Side-chain changes in a nanobody directed at the toxin HigB

The site on HigB, a bacterial type II toxin-antitoxin system toxin, poses a mixed chemical problem. A helix and neighbouring strands present aromatic and aliphatic side chains among positive charges and polar backbone groups, and a binder must compensate for the water it displaces from them. The binder here is a 121-residue nanobody. All structures and outcomes below are computed rather than measured, and real binding may differ.

Target sequence: MHWYRTLKSAQVGSFAELRALFPSADQVGSLTVFNIGGNTARLIAAVHYNRQKVYIRAVLTHAEYDKGAWKE

Starting nanobody sequence: QVQLVESGGRLVQTGGSLRLSCAASGDISSILLMGWFRQAPGKEREFVAAIYWSVGVPYYADSVAGRFTISRDNAKNTVALQMNSLKPEDTAIYYCAAELLGNPDDDFDYWGQGTQVTVSS

Modelled complex:
Amino acid sequence: MHWYRTLKSAQVGSFAELRALFPSADQVGSLTVFNIGGNTARLIAAVHYNRQKVYIRAVLTHAEYDKGAWKE
Amino acid sequence: QVQLVESGGRLVQTGGSLRLSCAASGDISSILLMGWFRQAPGKEREFVAAIYWSVGVPYYADSVAGRFTISRDNAKNTVALQMNSLKPEDTAIYYCAAELLGNPDDDFDYWGQGTQVTVSS
């Protein structure tokens, strides 16, 4: 889990700091979207900067991601 | 709860190949990752390979990249580890492990009992 170890060790405090590590990351509402597997899939997480916690909500194909069901 | 059962460990010669299998049962609907770890005598358990269950995206430890391939079969709720070009240093007990969604920290949540792989020179 390369992206998670990078994120955990960096202890970022904001989305701006997070995007410095993961330039392709996106923020959609309260959720953060990561590209994994060299853009093979999308990982949806809730990142709680103040508590340094990450909650992984889903891992989706591009087609599943584009449907937007994960936003609900 | 998730139950994991490994199989396929045996004695093989250097340069040989071996395929391990891991069957998952129980509350498997929320699996994020399935993977393999190994522990040689006198050493700490180390990561080998894992696969994102829902999308089939694999990743590997540097020591096995190019020699080992992890794959999944969602219809059978199994993962396999194809091990090629085996070396004596691959000798270890191999453990199947699973991590659930919403639990991103530390080690995997569930572990099998292990299967012994021995690579002779």

Numbering is sequential along each chain. Initially, the binder's CDR1 and CDR3 loops meet target Ile56, CDR3 also reaches the helix at Tyr4 and Lys8, and CDR2 covers the area around target Val59. Each variant is compared with the parent sequence, the best design up to that point.

In our computational screen, V55I is predicted to weaken binding sharply. Binder Val55 in CDR2 rests against target Ala41, Val59, Leu60 and Thr61, whereas the variant cannot be placed reliably. The added methyl group may overfill a close fit.

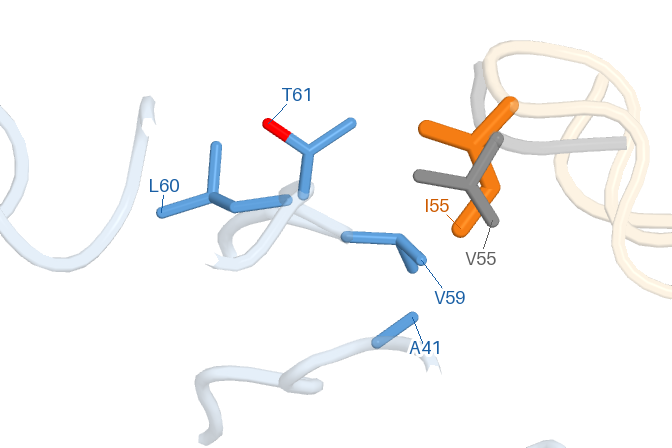
V55I beside target Ala41, Val59, Leu60 and Thr61, with the old side chain gray, the new one orange and target residues blue. Each close-up shows one of several predicted models, with close polar atoms joined by dashes; the discussion ignores those that don't recur across predictions.

Within the binder, L32M with V55F greatly decreases predicted affinity. The parent's Leu32 in CDR1 contacts target Ile56, but no dependable complex emerges once it and Val55 are replaced. Either change of shape could be responsible.

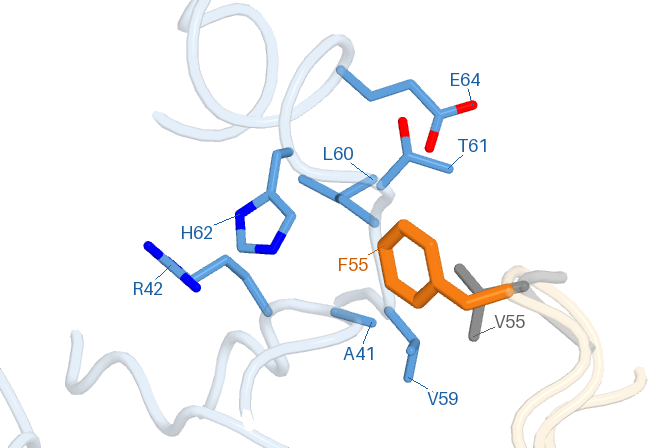
V55F overlaid on the parent complex, near target Ala41, Val59, Leu60 and Thr61.

Relative to the parent sequence, E99V with D105N gives a poorer predicted binder. In CDR3, position 99 loses its faint contact with target Met1, and position 105 still grazes target Tyr4 but no longer Lys8. Removing negative charge near a lysine may contribute, though such marginal contacts explain little.

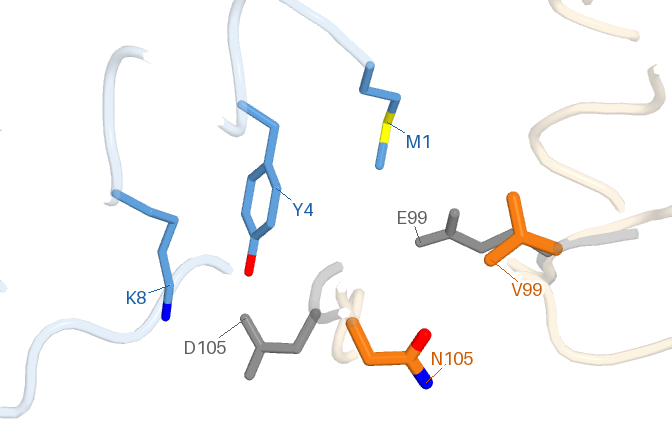
D105N and E99V with target Met1, Tyr4 and Lys8.

In the screen, D106M is predicted to strengthen binding. Binder Asp106 forms a salt bridge with target Lys8, while methionine lies against His2, Trp3, Tyr4 and Ile56. Its flexible, nonpolar chain probably suits this junction of helix and strand. Binder Asp105 now pairs with target Lys8 and Lys53, although binder Gly102 loses its backbone hydrogen bond to Ile56. The mutation is carried forward.

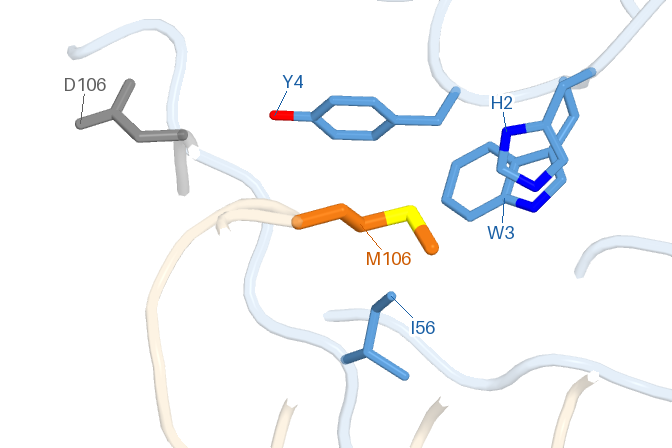
D106M with target His2, Trp3, Tyr4 and Ile56, the old binder overlaid on the new complex.

The combination of V57I and P58T greatly lowers modelled affinity. Binder residue 57 extends its contact from target Gly37 to Ile36, and residue 58 has no stable partner before or after. Elsewhere, contacts are both gained and lost, with binder Asp105 releasing target Tyr4 and Lys8. Losing proline's rigidity may unsettle CDR2, but that effect is not isolated.

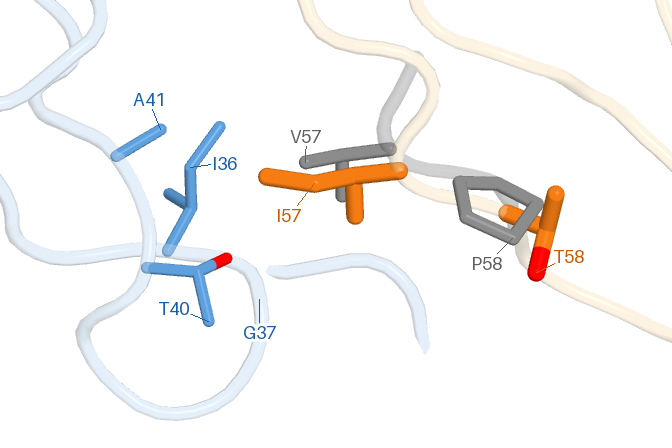
V57I and P58T near target Ile36, Gly37, Thr40 and Ala41.

Compared with the parent sequence, I28T, Y52V, V57I and E99L together make a better predicted binder. Binder Val52 keeps tyrosine's contact with target Val59 but gives up Ile36, Leu43 and hydrogen bonds to His2 and Trp3. Binder Ile57 adds target Ile36, Leu99 reaches target Tyr4 where glutamate had no lasting contact, and position 28 stays unengaged. Binder Leu33 also gains target Trp3 and Tyr4. Fuller nonpolar coverage of the helix may explain the gain, and all four mutations are kept.

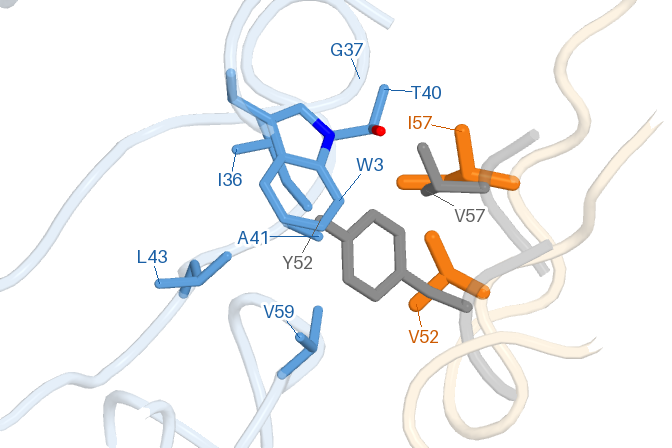
Y52V and V57I with target Trp3, Ile36, Gly37, Leu43 and Val59.

In the screen, L33W with N103S is predicted to weaken binding severely. Binder Leu33 lies against target Met1, Trp3 and Tyr4, while Asn103 only brushes target Val54. The variant has no reliable placement, perhaps because tryptophan is too bulky beside the helix.

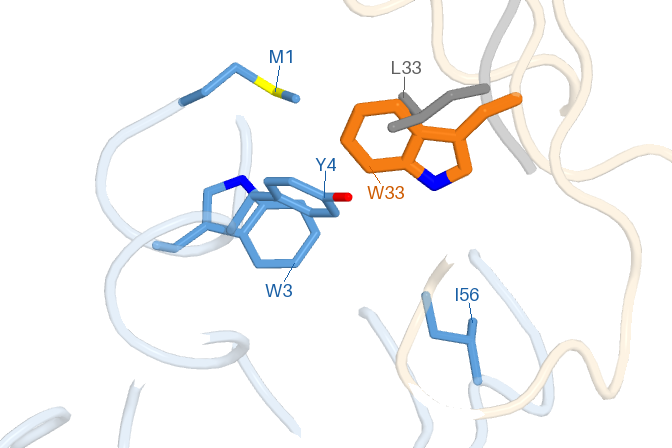
L33W with target Met1, Trp3, Tyr4 and Ile56.

Within the binder, L32D, V52G, Y59L and D107T greatly decrease expected affinity. In the parent, Leu32 and Val52 cover target Ile56 and Val59, Tyr59 hydrogen-bonds to target Trp3, and Asp107 pairs with target Lys8. The variant's position is uncertain, plausibly because nonpolar and polar partners are removed at once.

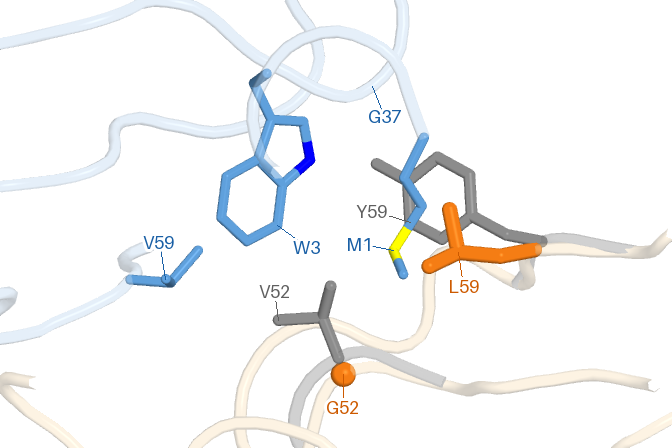
Y59L and V52G overlaid on the parent complex, near target Met1, Trp3, Gly37 and Val59.

Relative to the parent sequence, V55F with P104M makes a much poorer predicted binder. Phe55 keeps valine's partners and adds target Thr61. Met104 retains target Tyr55 and trades Lys53 for a backbone hydrogen bond with Val54. However, binder Val52 and Ser54 both lose hold of target Val59, suggesting that the larger ring displaces CDR2.

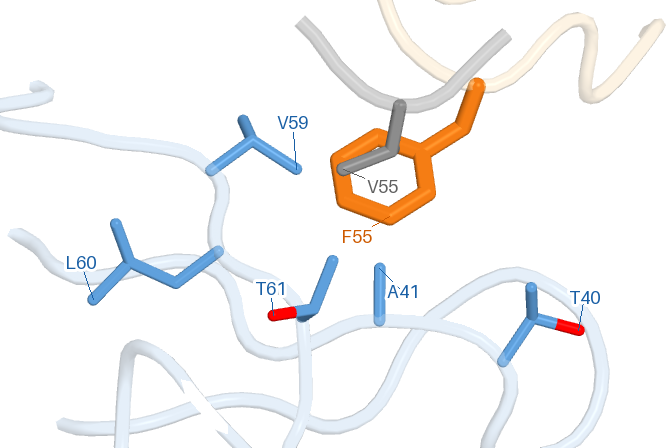
V55F with target Thr40, Ala41, Val59, Leu60 and Thr61.

In the screen, G102N with F108Y is predicted to strengthen binding. Binder residue 102 keeps the backbone hydrogen bond to target Ile56 that is again present in this parent, and residue 108 still only skims target Tyr4. These contacts do not explain the improvement. Both CDR3 mutations join the parent sequence.

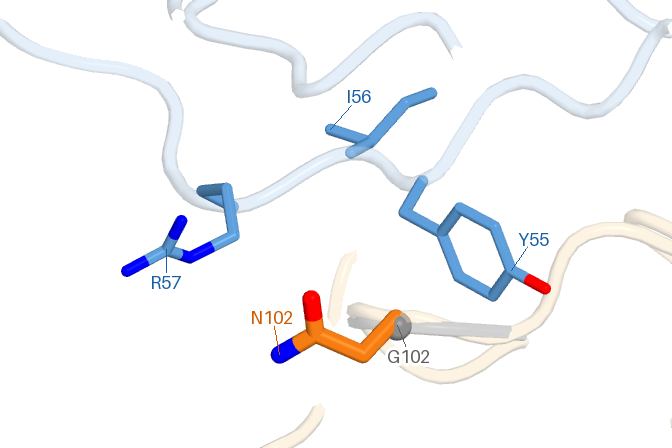
G102N beside target Tyr55, Ile56 and Arg57.

The N102G and M106D changes together greatly reduce computed affinity. Binder Asn102 bonds to the backbone of target Ile56, and Met106 now lies against target Tyr4, Leu7, Lys8 and Ile56. The variant cannot be positioned with confidence, consistent with a loss of methionine's packing. The starting design accommodates both Gly102 and Asp106, so their effect probably depends on the surrounding sequence.

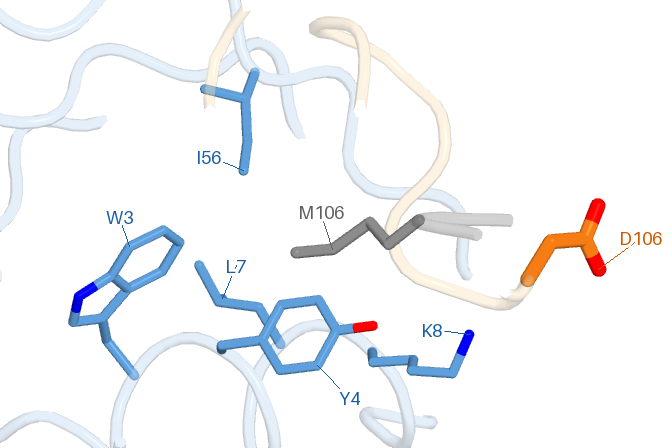
M106D overlaid on the parent complex, near target Tyr4, Leu7, Lys8 and Ile56.

Against the parent sequence, L32I yields a far poorer predicted binder. Isoleucine still touches target Ile56, but binder Leu101 no longer does, while Met106 gains target Val54. Branching closer to the backbone may disturb how CDR1 and CDR3 share Ile56.

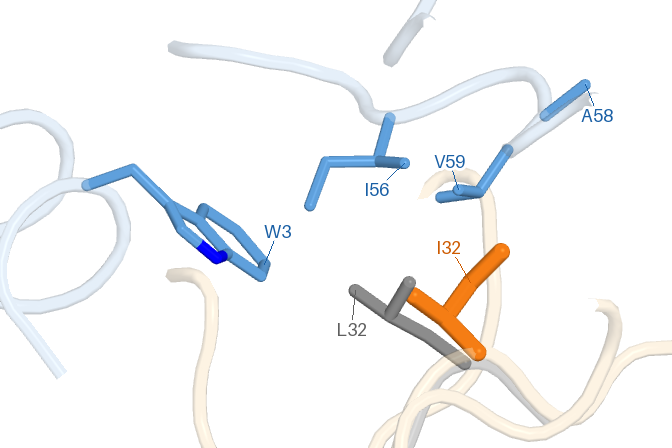
L32I with target Trp3, Ile56, Ala58 and Val59.

In the screen, L32V, V52I, Y59I and M106F are predicted to weaken binding markedly. Val32 keeps target Ile56, and Ile52 adds target Trp3. Ile59 and Phe106 lie against the helix but lack their predecessors' hydrogen bonds to it. Despite new contacts from the binder's framework, Leu33 loses target Met1 and Trp3, and Leu99 loses target Tyr4. Nonpolar character alone appears insufficient without a matching shape.

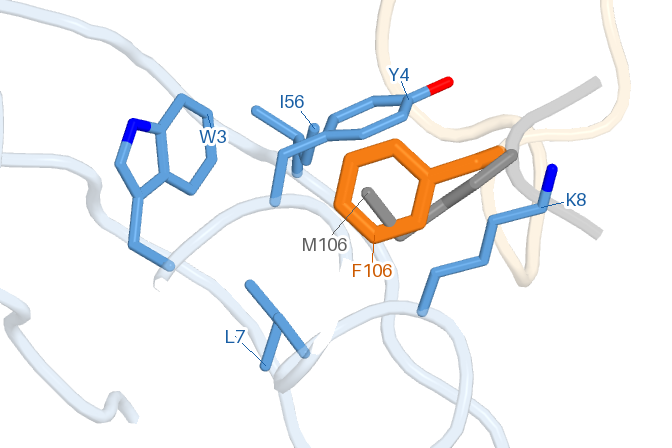
M106F with target Trp3, Tyr4, Leu7, Lys8 and Ile56.

Within the binder, L33W, Y59I, N103I and M106D greatly decrease predicted affinity. Asn103 is peripheral, but Leu33, Tyr59 and Met106 all engage the target's N-terminal helix. No trustworthy complex results, possibly because the hold on this helix is altered in every CDR.

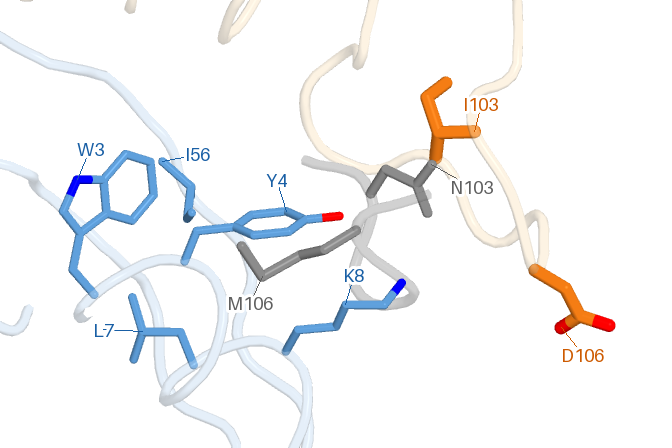
M106D and N103I overlaid on the parent complex, near target Tyr4, Leu7, Lys8 and Ile56.

Relative to the parent sequence, V52W with L101I gives a much poorer modelled binder. Trp52 reaches beyond target Val59 to Trp3, Ile36 and Leu43, and Ile101 retains target Ile56. Yet binder Leu33 loses target Met1 and Trp3, and Tyr59 shifts from target Met1 to His2 and Arg5. The indole may gain its contacts at its neighbours' expense.

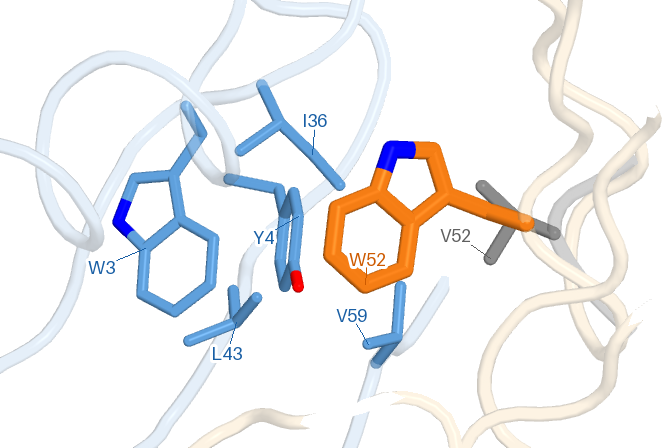
V52W with target Trp3, Tyr4, Ile36, Leu43 and Val59.

In the screen, L99F is predicted to weaken binding. Phenylalanine meets target Tyr4 as leucine does, but binder Leu33 loses that ring, and Asp105 loses a backbone hydrogen bond to target Lys8. The larger side chain may crowd the helix.

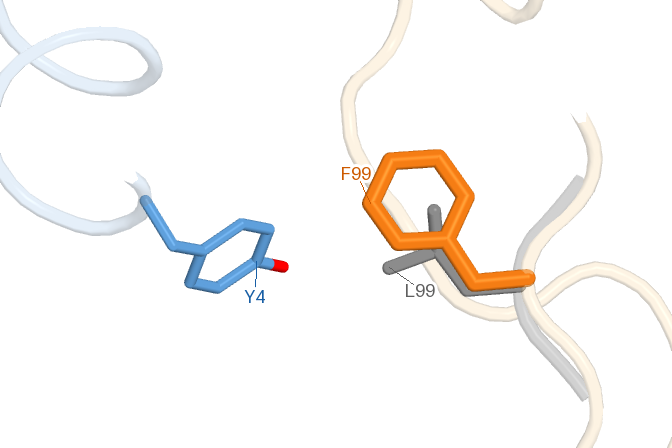
L99F beside target Tyr4.

The Y59R change greatly decreases the binder's expected affinity. Tyr59 rests on target Met1 and hydrogen-bonds to Trp3, whereas the arginine variant has no well-defined placement. A flexible cation is probably a poor substitute for a phenol ring beside this positively charged helix.

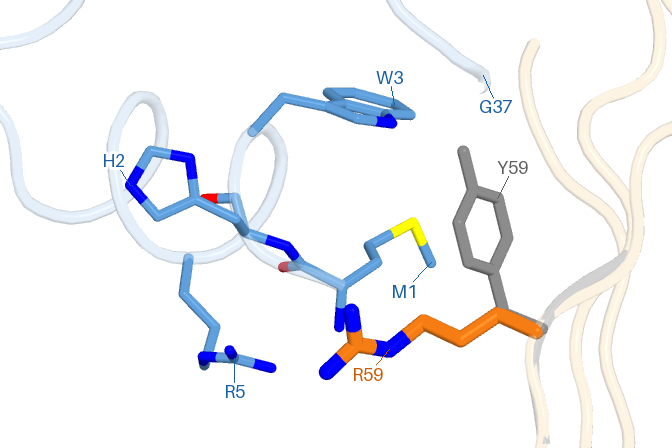
Y59R overlaid on the parent complex, near target Met1, His2, Trp3 and Arg5.

The best design overall carries I28T, Y52V, V57I, E99L, G102N, D106M and F108Y. It is predicted to bind far better than the starting nanobody, with a confidently modelled interface.

Final sequence: QVQLVESGGRLVQTGGSLRLSCAASGDTSSILLMGWFRQAPGKEREFVAAIVWSVGIPYYADSVAGRFTISRDNAKNTVALQMNSLKPEDTAIYYCAALLLNNPDMDYDYWGQGTQVTVSS

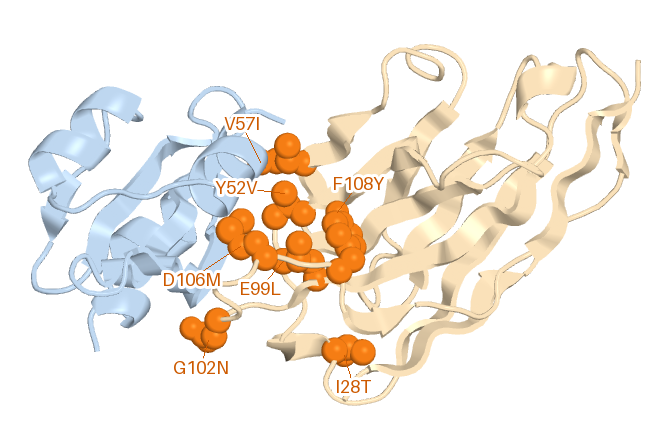
The final complex, with the target pale blue, the binder pale orange and side chains that differ from the start as orange spheres.

The predictions favour moderately sized nonpolar side chains spanning the target's helix and strands. Binder Met106, the only gain traced to a single mutation, links target Tyr4, Leu7 and Lys8 with Ile56. Binder leucines 33 and 99 cover target Tyr4, and leucines 32 and 101 share target Ile56. In CDR2, valines 52 and 55 meet target Val59, and Ile57 covers target Ile36 and Gly37. The favoured design adds hydrogen bonds from binder Tyr59 to target Trp3 and from Ser54 and the Asn102 backbone to the target's strand backbone, while binder Asp105 and Asp107 pair with target Lys53 and Lys8.

The predictions disfavour isoleucine at binder positions 32 and 55, phenylalanine at 99 and arginine at 59. Large rings at 33, 55 and 106, tryptophan at 52 and loss of Pro58 also look unfavourable, although these appear only alongside other mutations. Overall, they favour side chains that fit without displacing their neighbours over those that simply reach more of the target.